# Reshaping a minibinder for a bacterial AAA domain protein

The target is an AAA domain-containing protein from Bacteroides faecichinchillae, possibly a single domain of it: MNERCILGRKEVVMSEAIKQIVSEFEKPVIDIPSDIMIAIQSSRLDLSQNIPEPQMLVSKENLPVCTRGNFSFVIGLPGARKSFLCSGIAGAFLNENGCMGLDNPNGSGKLLWIDTEQAPGHVAKIGRRLHRIAGLTTNINSDNIIIHMLREYQPP

The starting binder has 63 residues: MIEFINGGDLDDSSSSLSRRELRRLRRRARRLASLFVDPDDDDVLYFFEKSDRGRSVVVIIAR

In silico complex, binder last:
């Protein structure tokens, strides 16, 4: 008599389930390339390490507005001052002294602005404003401010 | 009224858009931005402006 299993009908059901589990373990193991296994092992979080805080790219009074590797949303009704706020955030990113009460703790970087809503004239006004904030001329493009107008290319 | 949502606070329940909608918009914005970004560029700040269900949404992605 099996000392570990004395259940009549339940023993038969458990035995079948165990056989299925063992069958899965006895299947040939698909070799995982060693570089993938190293990446998996290296990806584990180690809380004993001194992990640096996320880098703030735009802040307000030391509160994060934009941090590297993260995202933010600005949501409003059409006609709200959303574009004004977004221009301030972008301007702060482009100006080492900040913009509109927002701070730039890391210095300037490259801006990509993709506009799927506004008419070309309004986008151009935003673009010229951003160039002025960054200390750039307003009549030629910059490698650090890239603006795409996609209103006419939105899927139906 | 303008809502600002930091990505660290996405689980906050005070948005006029659902968390599912916000995650979908982020995914679309990242996909669209990846078409325009040189993968060798550092410190790129993305703006994506999209009107959805009577709202205007800008997704800001910091790389």
């Amino acid at each position: 008599m099996n000392e570990r299993c004395i259940l009549g009908r339940k023993e038969v059901v458990m035995s079948e389930a165990i056989k299925q589990i063992v069958s899965e373990f006895e299947k040939p193991v698909i070799d995982i390339p060693s570089d993938i296994m190293i990446a998996i092992q290296s990806s584990r979080l180690d809380l004993s390490q001194n992990i640096p805080e996320p880098q703030m790219l735009v802040s307000k009074e030391n509160l994060p507005v934009c941090t590297r590797g993260n995202f933010s949303f600005v949501i409003g009704l059409p006609g709200a001052r959303k574009s004004f706020l977004c221009s301030g955030i972008a301007g702060a990113f482009l100006n080492e002294n900040g913009c509109m009460g927002l701070d730039n703790p890391n210095g300037s970087g490259k801006l990509l602005w993709i506009d799927t809503e506004q008419a070309p004239g309004h986008v151009a006004k935003i673009g010229r404003r951003l160039h002025r904030i960054a200390g750039l001329t307003t009549n030629i493009n910059s490698d650090n401010i890239i603006i795409h107008m996609l209103r006419e290319y939105q899927p139906p | 009224m303008i809502e600002f949502i930091n990505g660290g606070d996405l689980d906050d329940s005070s948005s006029s858009l659902s968390r599912r909608e916000l995650r979908r918009l982020r995914r679309r914005a990242r996909r669209l931005a990846s078409l325009f970004v040189d993968p060798d560029d550092d410190d790129v700040l993305y703006f994506f402006e999209k009107s959805d269900r009577g709202r205007s949404v800008v997704v800001i992605i910091a790389r």

The site centers on two target strands, around Phe71–Gly76 and Lys110–Asp115, and a helix carrying Lys82, Cys86 and Ile89. The binder's three strands pair with the target's through backbone hydrogen bonds, while its second helix lies against target residues such as Phe71 and Leu150.

All structures and effects here come from computational prediction, not measurement. Each design swaps one or two binder residues and is compared with the template, the best design so far.

## Asp43His/Glu49Gln

Asp43His/Glu49Gln is predicted to bind about as well as the template, which stays. On the binder's second strand, His43 trades a salt bridge with target Arg68 for a hydrogen bond and nestles against target Leu57 and Phe93. Gln49 gives up a salt bridge with target Lys82 but ends the like-charge pairing with target Asp115. Gains and losses may cancel.

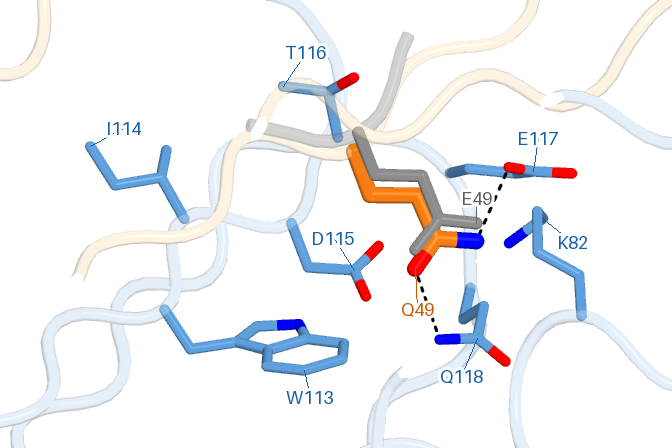
Glu49Gln near target Lys82, Asp115 and Gln118, with the old side chain gray, the new one orange and target residues blue. Throughout, dashed lines are the polar contacts of just the one model drawn; the text follows the consensus of the predictions, so the two can differ.

## Phe4Thr/Phe36Ile

Phe4Thr/Phe36Ile is predicted to bind more weakly and is dropped. In the first strand, Phe4 covers target Val65, Ser72 and Val74, whereas threonine reaches only Val74. In the second helix, Ile36 loses the ring's contact with target Leu150. Both swaps shrink the nonpolar contact surface, and either could be responsible.

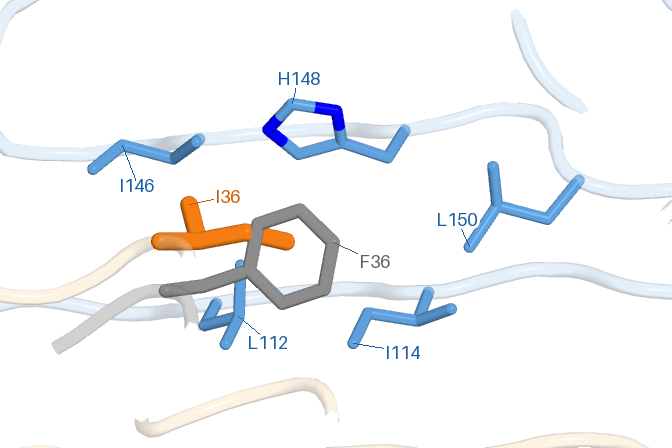
Phe36Ile beside target Leu112, Ile114, His148 and Leu150.

## Arg30Ser/Arg55Ser

Arg30Ser/Arg55Ser is expected to hurt, so the template stands. Arg30, in the second helix, only grazes target Phe71, and Arg55, in the third strand, brushes target Ile75, Gly76 and Leu77. The serines fall short of Phe71 and Leu77. Such faint contacts explain little, though the lost positive charge might matter.

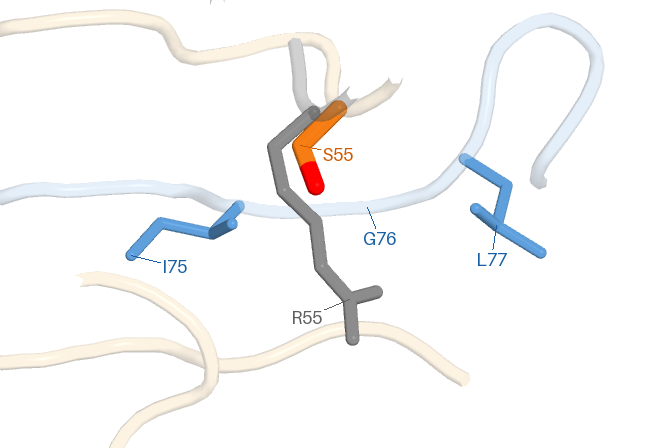
Arg55Ser next to target Ile75, Gly76 and Leu77.

## Val44Asn

Val44Asn is a predicted loss and is set aside. Both side chains make only glancing contact with the target, near its Lys110. Valine favors strand geometry much more than asparagine does, so the cost may lie in unsettling the binder's second strand.

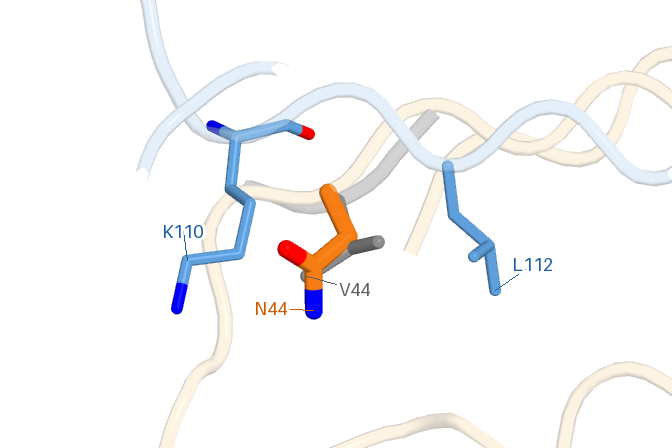
Val44Asn with target Lys110 and Leu112.

## Val58Gly

Val58Gly is predicted to bind worse and is discarded. Glycine keeps the third strand's backbone hydrogen bond to target Val74, but has no side chain to rest against Lys82 and Cys86 on the target helix. Binder Leu45 and Phe47 also lose some packing. A gap and a more flexible strand are the likely causes.

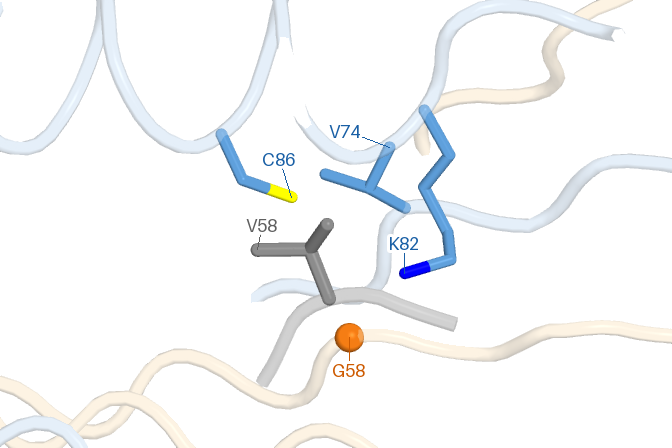
Val58Gly among target Val74, Lys82 and Cys86.

## Asp41Glu

Asp41Glu leaves predicted binding essentially unchanged and is not kept. Either acid in this binder loop forms a salt bridge with target Lys110, whose flexible side chain can presumably accommodate the extra length.

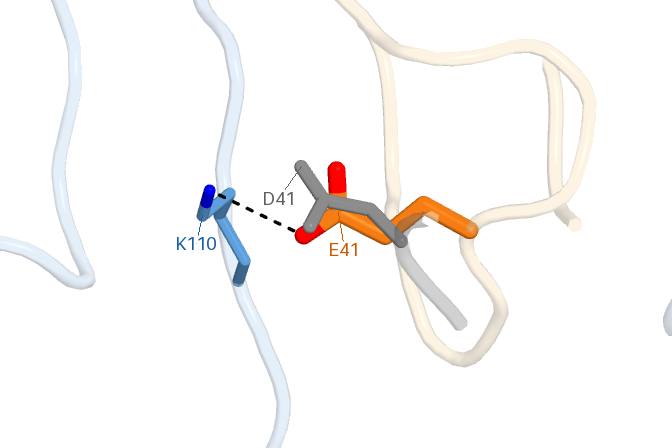
Asp41Glu beside target Lys110.

## Lys50Ile

Lys50Ile is predicted to bind more tightly and becomes the template. Both residues only skim target Thr116 and Glu117, so direct contacts do not explain the gain. Isoleucine's branched side chain may steady the second strand. Packing also shifts elsewhere: binder Phe4 reaches target Ile89, and binder Leu25 replaces Leu22 against target Phe73.

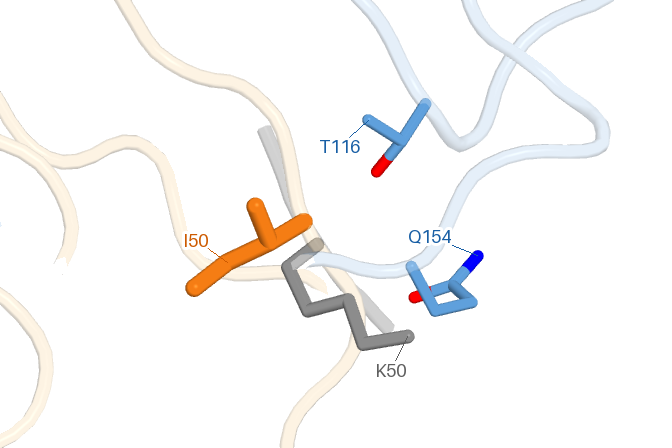
Lys50Ile near target Thr116 and Gln154.

## Arg26Leu/Glu49Thr

Arg26Leu/Glu49Thr is a predicted gain, and both swaps carry forward. Leu26, in the second helix, offers target Phe71 a fully nonpolar partner, though it loses arginine's contact with target Phe73. Thr49 gives up the salt bridge to target Lys82, but touches target Trp113 and hydrogen-bonds to target Asp115, where glutamate met a like charge.

Gln49 also removed that charge, in a pair with no net benefit. Threonine's hydroxyl and strand-friendly shape may therefore matter, but its effect cannot be separated from that of Leu26.

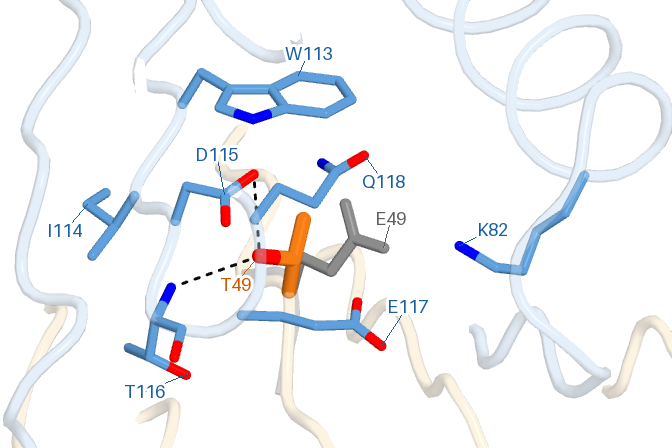
Glu49Thr with target Lys82, Trp113, Asp115 and Thr116.

## Arg24Met

Arg24Met is predicted to make no real difference, and the template is retained. Arg24, in the second helix, lies at the fringe of the site near target Pro156, and methionine finds no lasting contact. There seems little to gain or lose in this exchange.

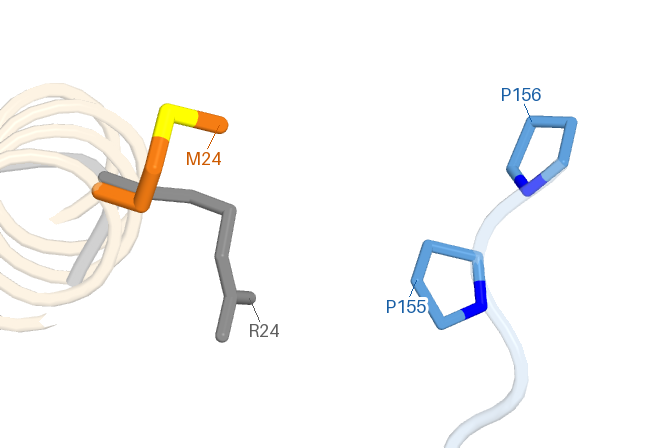
Arg24Met near target Pro155 and Pro156.

## Tyr46Phe/Ser51Arg

Tyr46Phe/Ser51Arg is predicted to bind better and becomes the new template. Both swaps sit on the second strand. Without tyrosine's hydroxyl, the ring at 46 meets target Ile114 as well as Leu112, a greasy patch suited to phenylalanine. Ser51 already touches target Glu117; arginine adds a salt bridge to it and reaches target Pro78. This pair alone cannot show which swap matters.

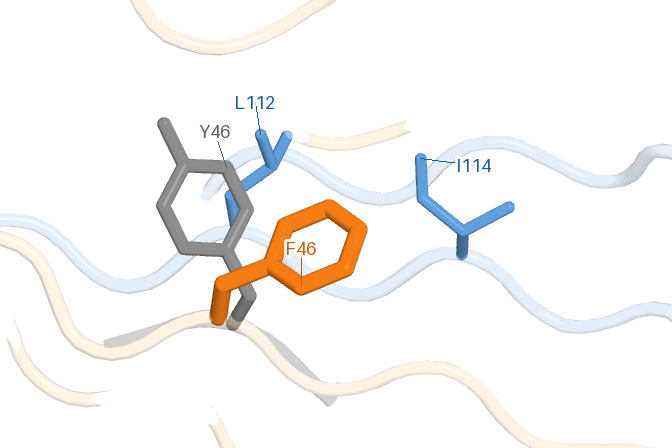
Tyr46Phe against target Leu112 and Ile114.

## Phe47Trp/Arg51His

Phe47Trp/Arg51His is predicted to bind more weakly and is not adopted. Phe47 points from the second strand into a pocket lined by target Cys86, Ile89, Ala90, Leu111 and Trp113. Tryptophan loses Ile89, and binder Leu45 and Val58 also shed contacts, which may reflect crowding. His51 gives up target Pro78 and the salt bridge to target Glu117, so the cause is not isolated.

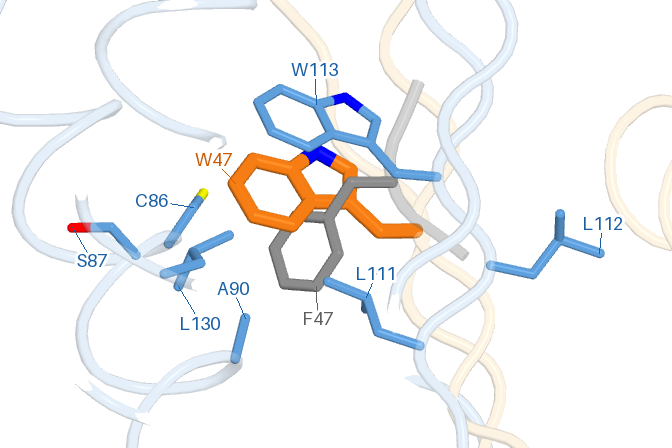
Phe47Trp among target Cys86, Ala90, Leu111 and Trp113.

## Ser13Ala/Arg51Ser

Ser13Ala/Arg51Ser is predicted to be roughly neutral, leaving the template in place. Binder loop position 13 makes no persistent target contact with either side chain. Ser51 loses the contact with target Pro78 and the salt bridge to target Glu117, at no apparent cost. This suggests that Phe46 supplied the earlier gain, and that Trp47 was the likelier problem in the previous design.

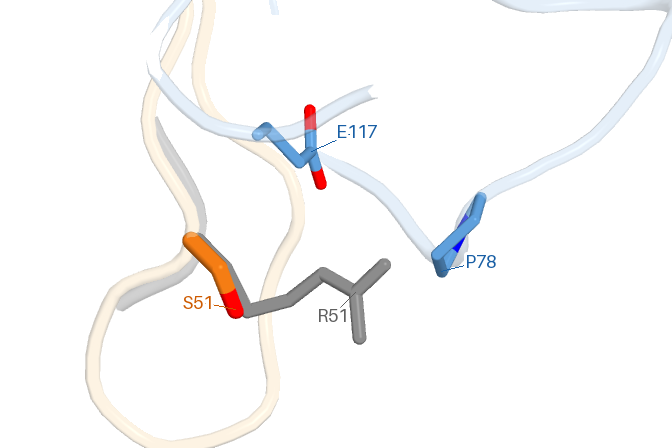
Arg51Ser beside target Pro78 and Glu117.

## Phe47Leu

Phe47Leu is predicted to bind about equally well and is not carried forward. Leucine keeps the backbone hydrogen bonds and still touches target Trp113, but withdraws from target Cys86, Ile89, Ala90 and Leu111. The contacts do not explain why this costs so little. The pocket may tolerate a smaller nonpolar residue more readily than a larger one.

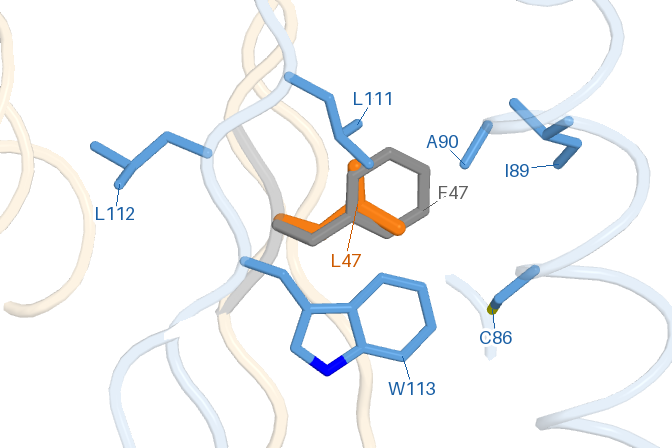
Phe47Leu with target Cys86, Ile89, Ala90, Leu111 and Trp113.

## Phe46Tyr/Ala62Arg

Phe46Tyr/Ala62Arg is predicted to bind far worse and is dropped. Tyr46 again misses target Ile114. At the end of the third strand, Arg62 keeps alanine's contact with target Leu57 but places a positive charge beside target Arg68, and binder Arg63 loses its backbone hydrogen bond to that residue. Repulsion and bulk plausibly compound the loss of Phe46, though their shares are unknown.

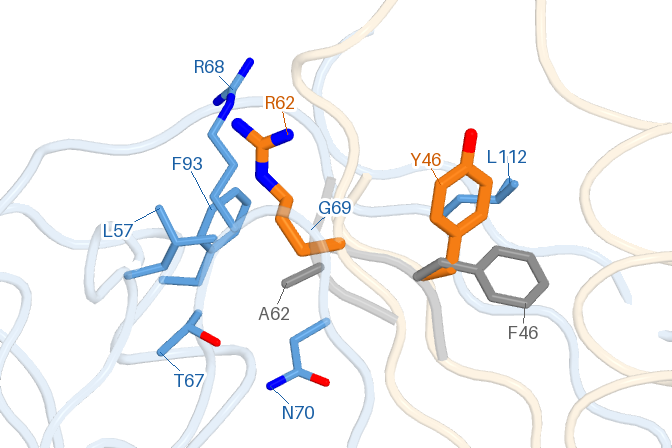
Ala62Arg and Phe46Tyr with target Leu57, Arg68, Asn70 and Leu112.

## Phe46Trp/Arg51Met

Phe46Trp/Arg51Met is expected to hurt, and the template holds. Like tyrosine, Trp46 touches target Leu112 but not Ile114. Met51 stays against target Pro78 and Glu117 without a salt bridge. Since serine is tolerated at 51, the larger ring at 46 is the more likely cause.

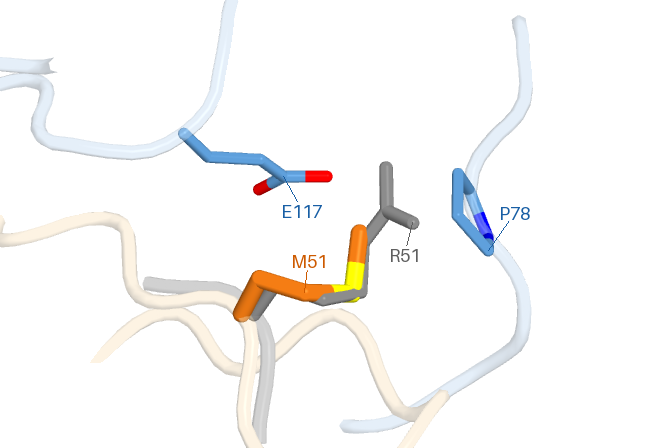
Arg51Met next to target Pro78 and Glu117.

## Ser56Ala

Ser56Ala brings no clear predicted change and is not kept. Alanine loses serine's hydrogen bonds to target Lys82 and Glu117. It preserves the third strand's backbone bond to target Gly76 and the packing against target Pro78 and Lys82, so the hydroxyl appears dispensable.

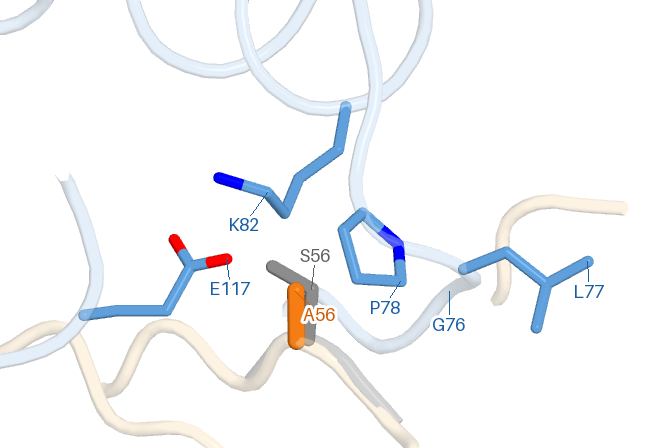
Ser56Ala among target Gly76, Pro78, Lys82 and Glu117.

## The resulting binder

The best design carries Arg26Leu/Tyr46Phe/Glu49Thr/Lys50Ile/Ser51Arg and is predicted to bind far better than the starting binder, with a confidently modelled interface.

Its sequence is: MIEFINGGDLDDSSSSLSRRELRRLLRRARRLASLFVDPDDDDVLFFFTIRDRGRSVVVIIAR

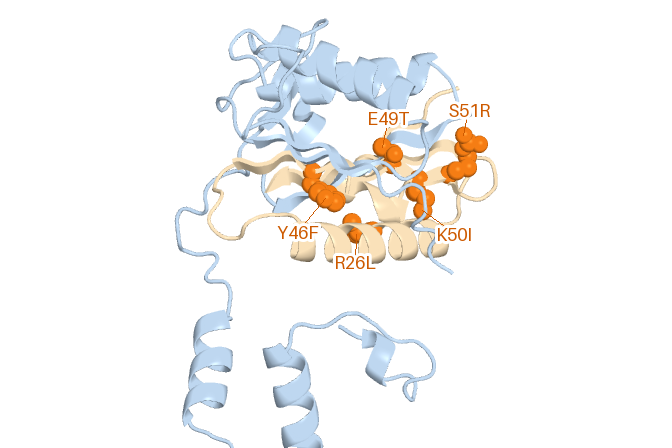
The whole final complex, with the target pale blue, the binder pale orange and side chains that differ from the start as orange spheres.

## What this target wants

The predictions favor a binder that pairs its strands with the target's, chiefly through binder positions 3–5, 43–49 and 56–62, and covers the neighboring surface with well-fitted nonpolar side chains. Phenylalanine is preferred at 46, against target Leu112 and Ile114. Valine suits 58, against target Cys86, and phenylalanine or leucine suits 47. Phe4 and Phe36 are best kept, as are Arg30 and Arg55, although each pair was only changed together.

Along the second strand, the predictions favor branched residues: Val44, Ile50 and Thr49, the last hydrogen-bonding to target Asp115 and gaining in company with Leu26 against target Phe71. Either acid serves at 41, while the salt bridge from 51 and the hydroxyl at 56 seem optional.

They argue against glycine at 58 and asparagine at 44. On the evidence of paired swaps, they also disfavor tyrosine at 46, tryptophan at 46 or 47, and a large positive residue at 62 beside target Arg68.